Editing a minibinder against a Sedimentisphaera endonuclease

The target was an endonuclease from Sedimentisphaera, or possibly one domain of it.

Target sequence: MRNCYKNVYETVFSYWLEESGLDFEYIPQSGKTSLKRFDFLVSFPDFFAAVELKGRTVRTRRKITCSSFQNWITSADRDFISKAKQEGFVPLFVFAYRLDNPFCQCEYDIDYTLSEDRFIFRAVEAEKYLQNARVRSPRWNTICLSSMAFQELAIPAAELLNRKTIT

The starting binder had 64 residues and two helices: QLTPFQQLRQEFRHELRPLRRRLRRARRRGDRSGLRRLAAEQRALAKVFLRMYKIILIAEDRQQ

Structure prediction before any mutation:
């Protein structure tokens, strides 16, 4: 049965999950008034995760650096955390970075390629994100991690395959 | 008393705990065929759990 994914980031992440041999379920948006939950339920080797996926296009003409990975989220993006924990899932933010310039130099491992687009996935435990986040814009209700904190807390999604437990 | 989510989680944990013990024993003994079989059992259990949990989530969401 095929899922109707909301955007290219969710579609490519599902391809990556399938190619990684992971069992998962995509959670479609139910309605206008429903509390947003999370996008994926994923069975990693040693834990189950509730994944909130954040898609970002990286636009640079020369080279991908650690500052290229924008990691802001809205305050509403954290609403899934308490429910996920209550049910025994590890709440994760997964940032899907689309590199839309095929000539841009990138020293980071590419997790997936679709046509000319290269994708990088970075995972952060949602609670650790919130413990280290700062206000980015009060007007737009966004928070973020500094580049240094993101570099320390985020891991390549492929490394989740080797984790014994996150919780 | 228990919600549908809590009942499912309890059943899943009850099934998973002995399976994980057997997996650890097979790893210690270097039993590769046993590891493959037990890993397949764990994947099958996880697949059922995720599917059932998704059904509960969708049903809960429709109530709102």
């Amino acid at each position: 049965m095929r899922n109707c994914y909301k955007n290219v980031y969710e579609t490519v992440f599902s391809y990556w999950l399938e190619e990684s041999g992971l069992d998962f379920e995509y959670i479609p948006q139910s309605g206008k008034t429903s509390l947003k939950r999370f996008d994926f339920l994923v069975s990693f080797p040693d834990f189950f995760a509730a994944v909130e996926l954040k898609g970002r296009t990286v636009r640079t003409r020369r080279k991908i650096t650690c500052s290229s990975f924008q990691n802001w989220i809205t305050s509403a993006d954290r609403d899934f955390i308490s429910k996920a924990k209550q049910e025994g899932f590890v709440p994760l933010f997964v940032f899907a970075y689309r590199l839309d310039n095929p000539f841009c130099q990138c020293e980071y491992d590419i997790d997936y390629t679709l046509s000319e687009d290269r994708f990088i996935f970075r995972a952060v435990e949602a609670e650790k994100y919130l413990q280290n986040a700062r206000v980015r814009s009060p007007r737009w209700n966004t928070i973020c991690l500094s580049s240094m904190a993101f570099q320390e807390l985020a891991i390549p999604a492929a490394e989740l395959l080797n984790r014994k437990t996150i919780t | 008393q228990l919600t549908p989510f809590q009942q499912l989680r309890q059943e899943f944990r009850h099934e998973l705990r002995p399976l994980r013990r057997r997996l650890r024993r097979a790893r210690r003994r270097g039993d590769r065929s046993g590891l493959r079989r037990l890993a397949a059992e764990q994947r099958a259990l996880a697949k059922v759990f995720l599917r059932m949990y998704k059904i509960i989530l969708i049903a809960e969401d429709r109530q709102q």

The site centred on the target's strand residues L41 and F48 and the loop residue F89, bordered by D23, E25 and a helix carrying K83, Q86 and E87. All structures and binding effects described here were computed, not measured. Each round edited the template, meaning the best design so far.

In round 1, R9->H was predicted to weaken the interface. Arginine, on the binder's first helix, had hydrogen-bonded to the backbone of target Q86 and rested against E87. With histidine, no reliable binding arrangement emerged, perhaps because the shorter side chain could not span that gap.

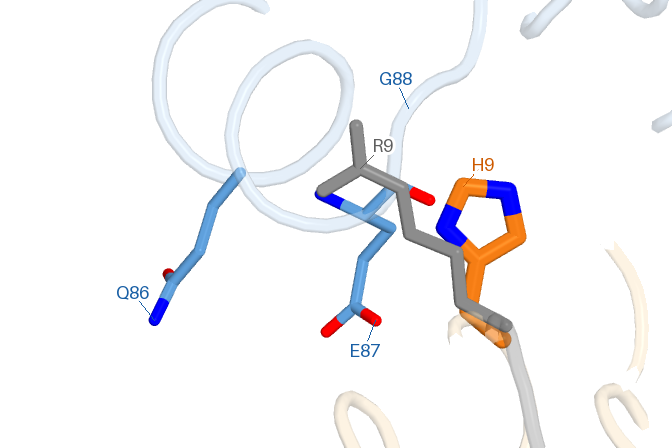
R9->H near target Q86 and E87, with the old side chain gray, the new one orange and target residues blue. Dashes in these pictures mark polar contacts in a single prediction; the description keeps to bonds found in a majority of the models.

In round 2, the binder with Q42->W roughly matched the template in predicted binding. On the second helix, glutamine's hydrogen bond to the backbone of target P45 gave way to tryptophan's bonds to S43 and the F44 backbone, plus packing on F48. The exchange apparently broke even, and Q42 stayed.

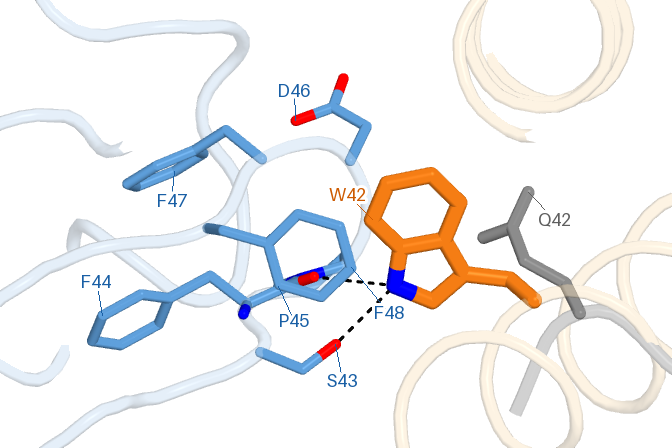
Q42->W beside target S43, F44, P45 and F48.

In round 3, bearing L50->A, the binder was predicted to bind far more strongly. This second-helix leucine had pressed against target D23, F24, S43, F48 and F89, whereas alanine only grazed the surface. Binder R43 gained contacts with target G21 and D23, although E60 lost its salt bridge to target K83. Leucine may have been too bulky to let the helix settle. This variant became the template.

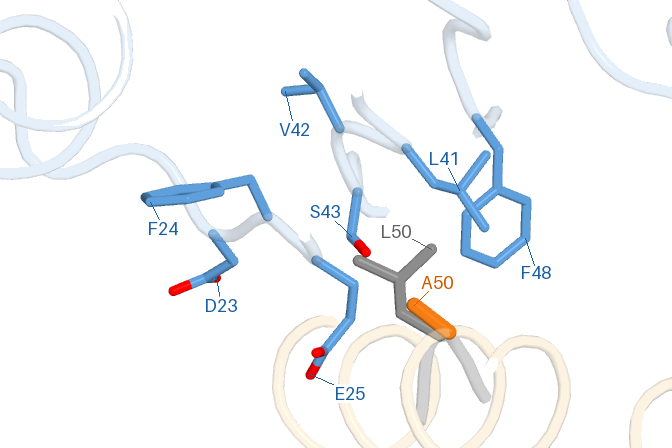
L50->A over target D23, E25, L41, S43 and F48.

In round 4, the interface was predicted to weaken under Y53->F. Tyrosine, on the second helix, had packed against target F38, L41, E87 and F89. Phenylalanine kept L41 and F89 but traded the others for F48, and binder R9 lost its bond to target Q86. The hydroxyl probably helped orient the ring toward the site's polar edge.

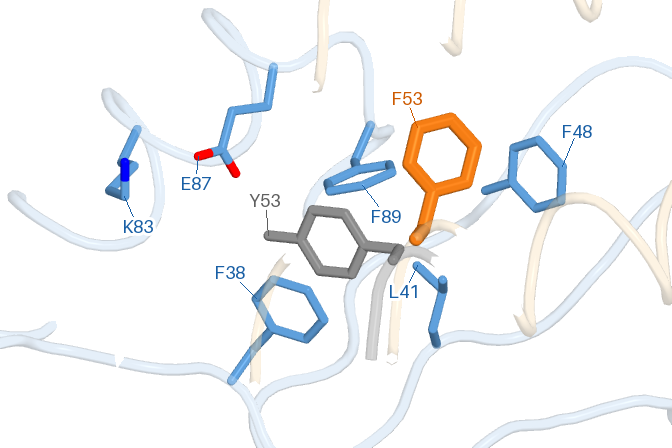
Y53->F among target F38, L41, F48, E87 and F89.

In round 5, the binder with R9->Q fell far below the template in predicted binding. Arginine had been hydrogen-bonding to the backbone of target Q86 and E87, and the variant could not be placed with confidence. Glutamine can donate hydrogen bonds too, so reach or charge likely mattered.

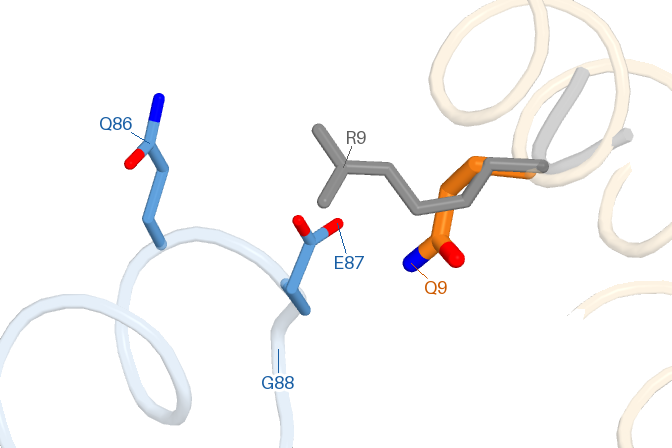
R9->Q laid onto the earlier pose, near target Q86 and E87.

In round 6, carrying R20->Y, the binder was expected to bind much less strongly. This first-helix arginine had only brushed target D46, yet tyrosine left the pose uncertain. So faint a contact does not explain the loss, though a positive charge near an aspartate may have helped.

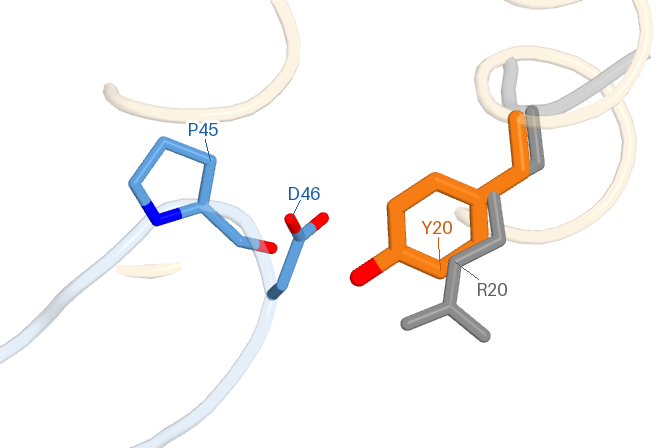
R20->Y laid onto the earlier pose, near target P45 and D46.

In round 7, K54->F made the predicted interface far weaker. The second-helix lysine had formed a salt bridge with target E25 and a hydrogen bond to the Y26 backbone. Phenylalanine can make neither, which plausibly explains why no dependable pose was found.

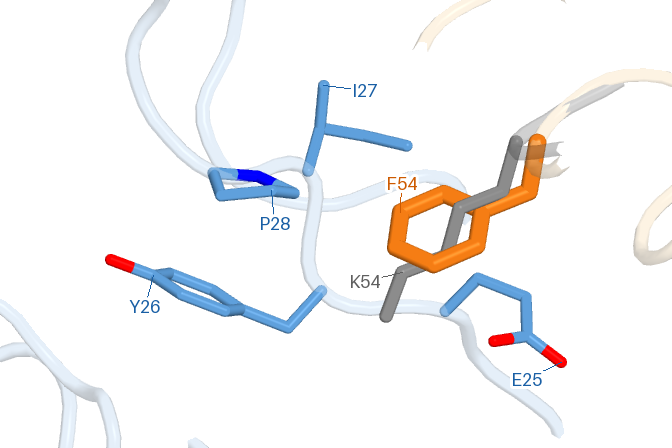
K54->F laid onto the earlier pose, beside target E25 and Y26.

In round 8, the binder with A46->Q was predicted to outbind the template. Alanine, on the second helix, had simply packed on target F48. Glutamine kept that contact and hydrogen-bonded to the F44 backbone, while binder R20 gained a salt bridge to target D46 and a bond to the P45 backbone. The amide seemed to suit the exposed backbone there, and the edit joined the template.

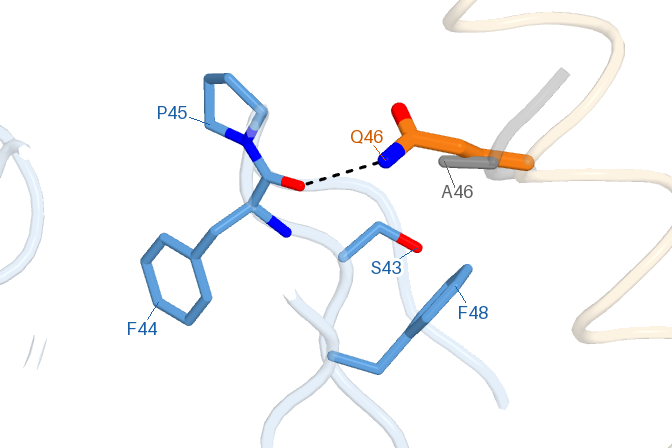
A46->Q next to target F44 and F48.

In round 9, bearing L57->I, the binder showed stronger predicted binding. Late in the second helix, leucine had touched target I27, and isoleucine lay against R37 instead. Its branching near the backbone may have fitted better, though the contacts alone do not say why. The edit was carried forward.

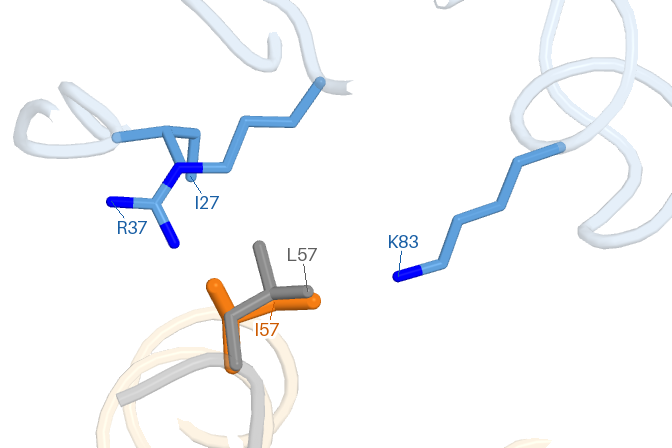
L57->I near target I27 and R37.

In round 10, under Q46->M, the modelled interface became weaker. Methionine packed on target P45, F47 and F48 but gave up glutamine's hydrogen bond to the F44 backbone. The salt bridges from binder R20 to target D46 and binder K47 to target D23 also vanished. Extra nonpolar contact apparently could not replace that polar anchoring.

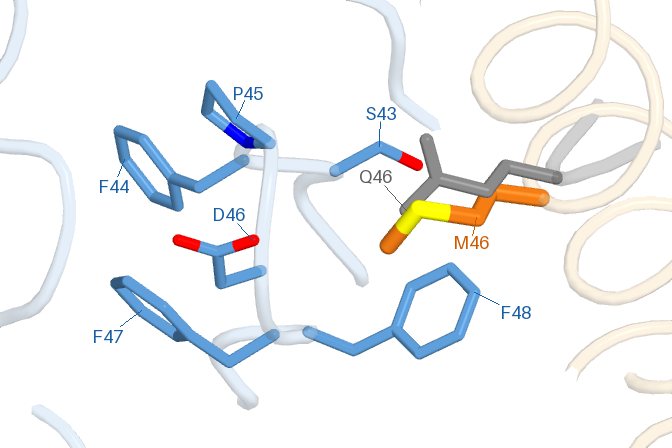
Q46->M against target F44, P45, F47 and F48.

In round 11, the binder with R27->S was about level with the template in predicted binding. This first-helix arginine had packed on the target's terminal T167 and bonded to its backbone, while serine made no lasting contact. Chain ends are often mobile, so that grip may have been worth little. The template kept R27.

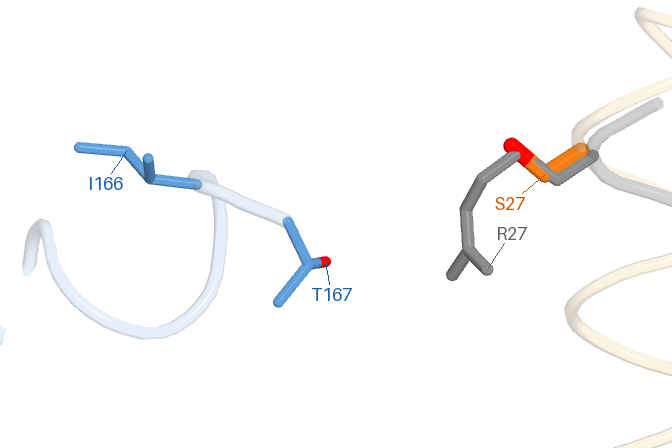
R27->S near target I166 and T167.

In round 12, carrying R9->M, the binder was predicted to bind less strongly. Methionine lost the hydrogen bond to the backbone of target Q86 and merely skimmed E87. Together with histidine and glutamine, this suggested that the position needed both length and a charged, hydrogen-donating tip.

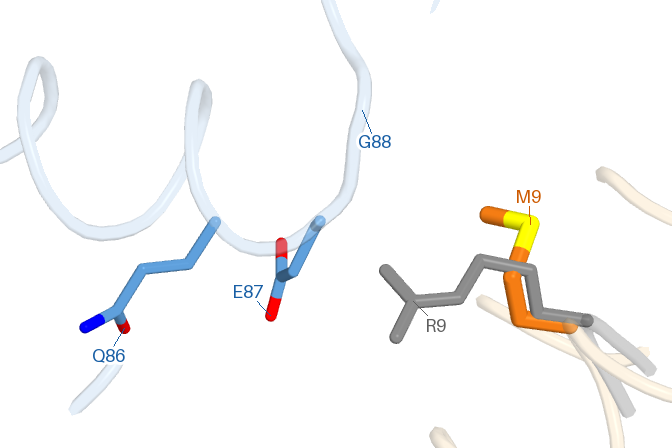
R9->M beside target Q86 and E87.

In round 13, K47->A weakened the computed interface. The second-helix lysine had formed a salt bridge with target D23, which alanine could not reach, and binder R20 also lost its bridge to target D46. Charge pairing along this acidic rim appeared to matter.

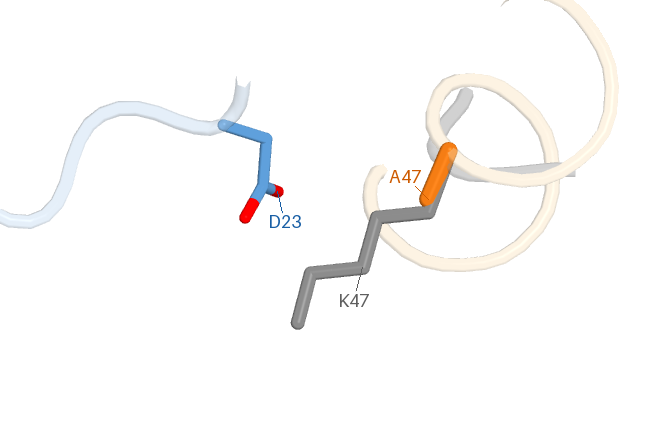
K47->A facing target D23.

In round 14, the binder with Y53->F, now made on the updated template, was predicted to underperform it by a wide margin. Tyrosine by then hydrogen-bonded to target E87. Phenylalanine lost that bond and the packing on I27, F38 and E87, again turning to F48, while binder R9 again let go of target Q86. The lost bond may explain why the cost exceeded that of round 4.

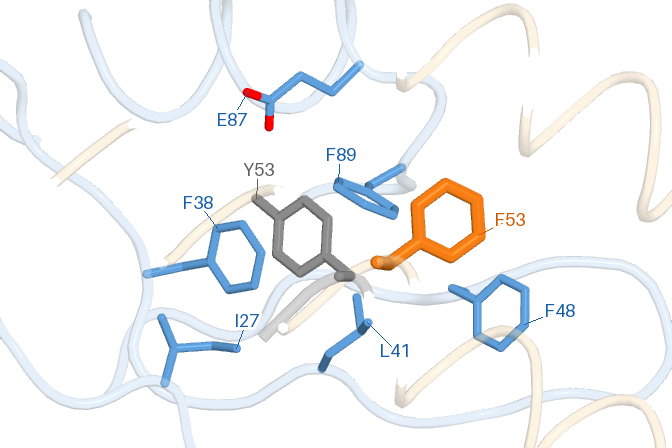
Y53->F among target I27, F38, L41, F48, E87 and F89.

In round 15, bearing E60->M, the binder had lower predicted affinity. Near the end of the second helix, glutamate had been in only slight contact with target K83, and methionine found no stable partner. Binder K47 lost its bridge to target D23, and binder Y53 its bond to target E87, so the cost may have been indirect.

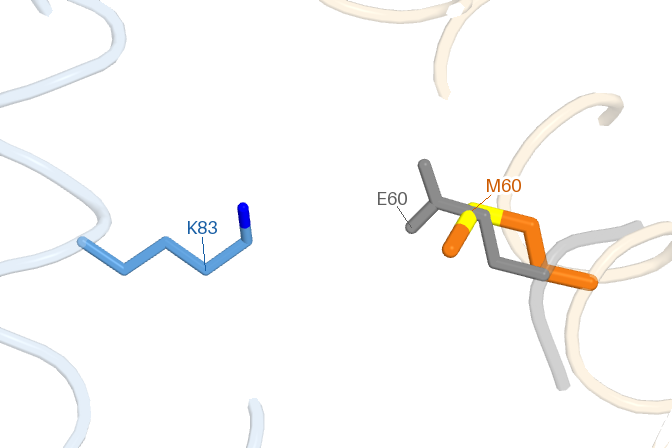
E60->M near target K83.

In round 16, under I57->E, the predicted interface became much weaker. Isoleucine had rested on target R37. Glutamate hydrogen-bonded to S34, touched L35 and formed a salt bridge with K83, but the binder sat in a different pose. Those polar contacts likely came at the expense of the fit that a nonpolar side chain allowed.

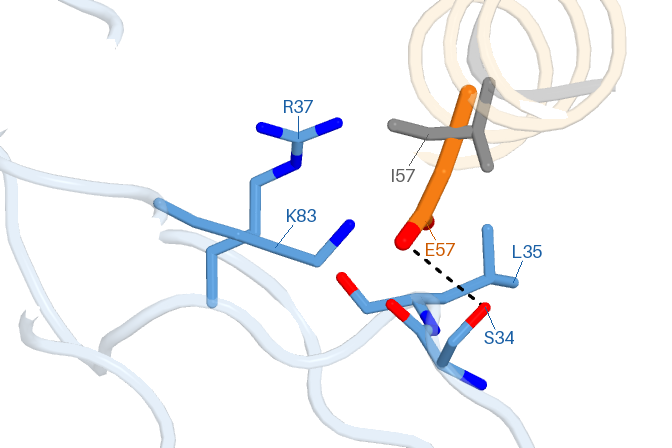
I57->E near target S34, L35, R37 and K83, with the old binder laid onto the new pose.

In round 17, the binder with F5->M trailed the template in predicted binding. Early in the first helix, phenylalanine had packed on target E87, which methionine hardly reached. Binder R9, R20 and K47 lost their polar links to target Q86, D46 and D23, respectively. The rigid ring may have steadied the whole arrangement.

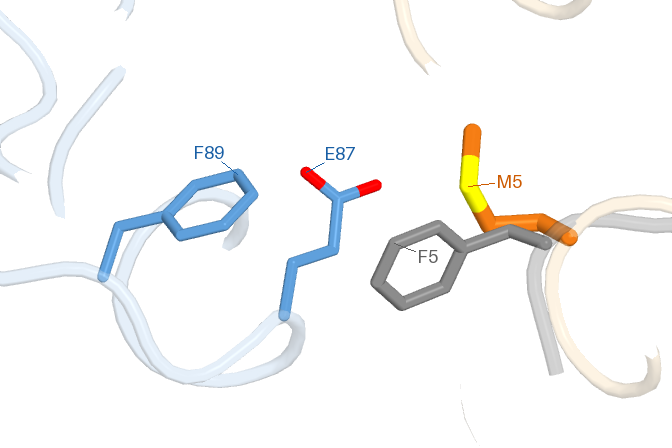
F5->M beside target E87 and F89.

The best design overall was L50->A + A46->Q + L57->I, with a confidently modelled interface and far better predicted binding than the start.

Its sequence was: QLTPFQQLRQEFRHELRPLRRRLRRARRRGDRSGLRRLAAEQRALQKVFARMYKIIIIAEDRQQ

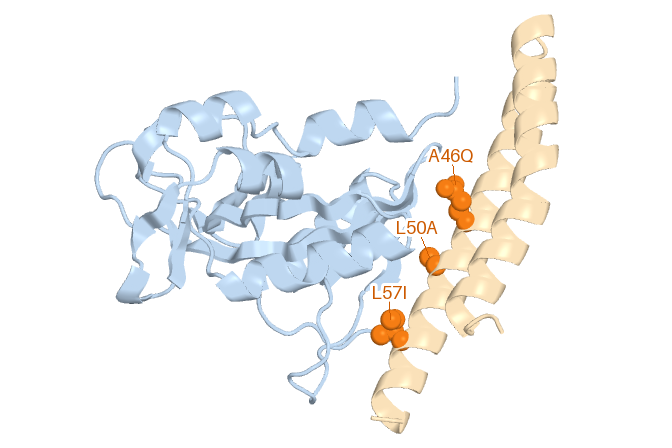
The final complex, with the target pale blue, the binder pale orange and side chains that differ from the start as orange spheres.

Against this target, the predictions favored a second helix with small alanine at binder position 50, tyrosine at 53 to touch the hydrophobic patch while bonding to target E87, glutamine at 46 to meet the target's F44 backbone, and nonpolar isoleucine at 57. Binder F12 and F49 covered target F48 but were never varied.

Around that core, the predictions favored long, positive side chains: binder R9 for the backbone of target Q86, R20 for D46, K47 for D23 and K54 for E25. Binder F5 and E60 were also best kept, while positions 27 and 42 tolerated the edits tried. The things to avoid were leucine's bulk at 50, a negative charge at 57, loss of the hydroxyl at 53 or the amide at 46, and neutral replacements for those positive anchors.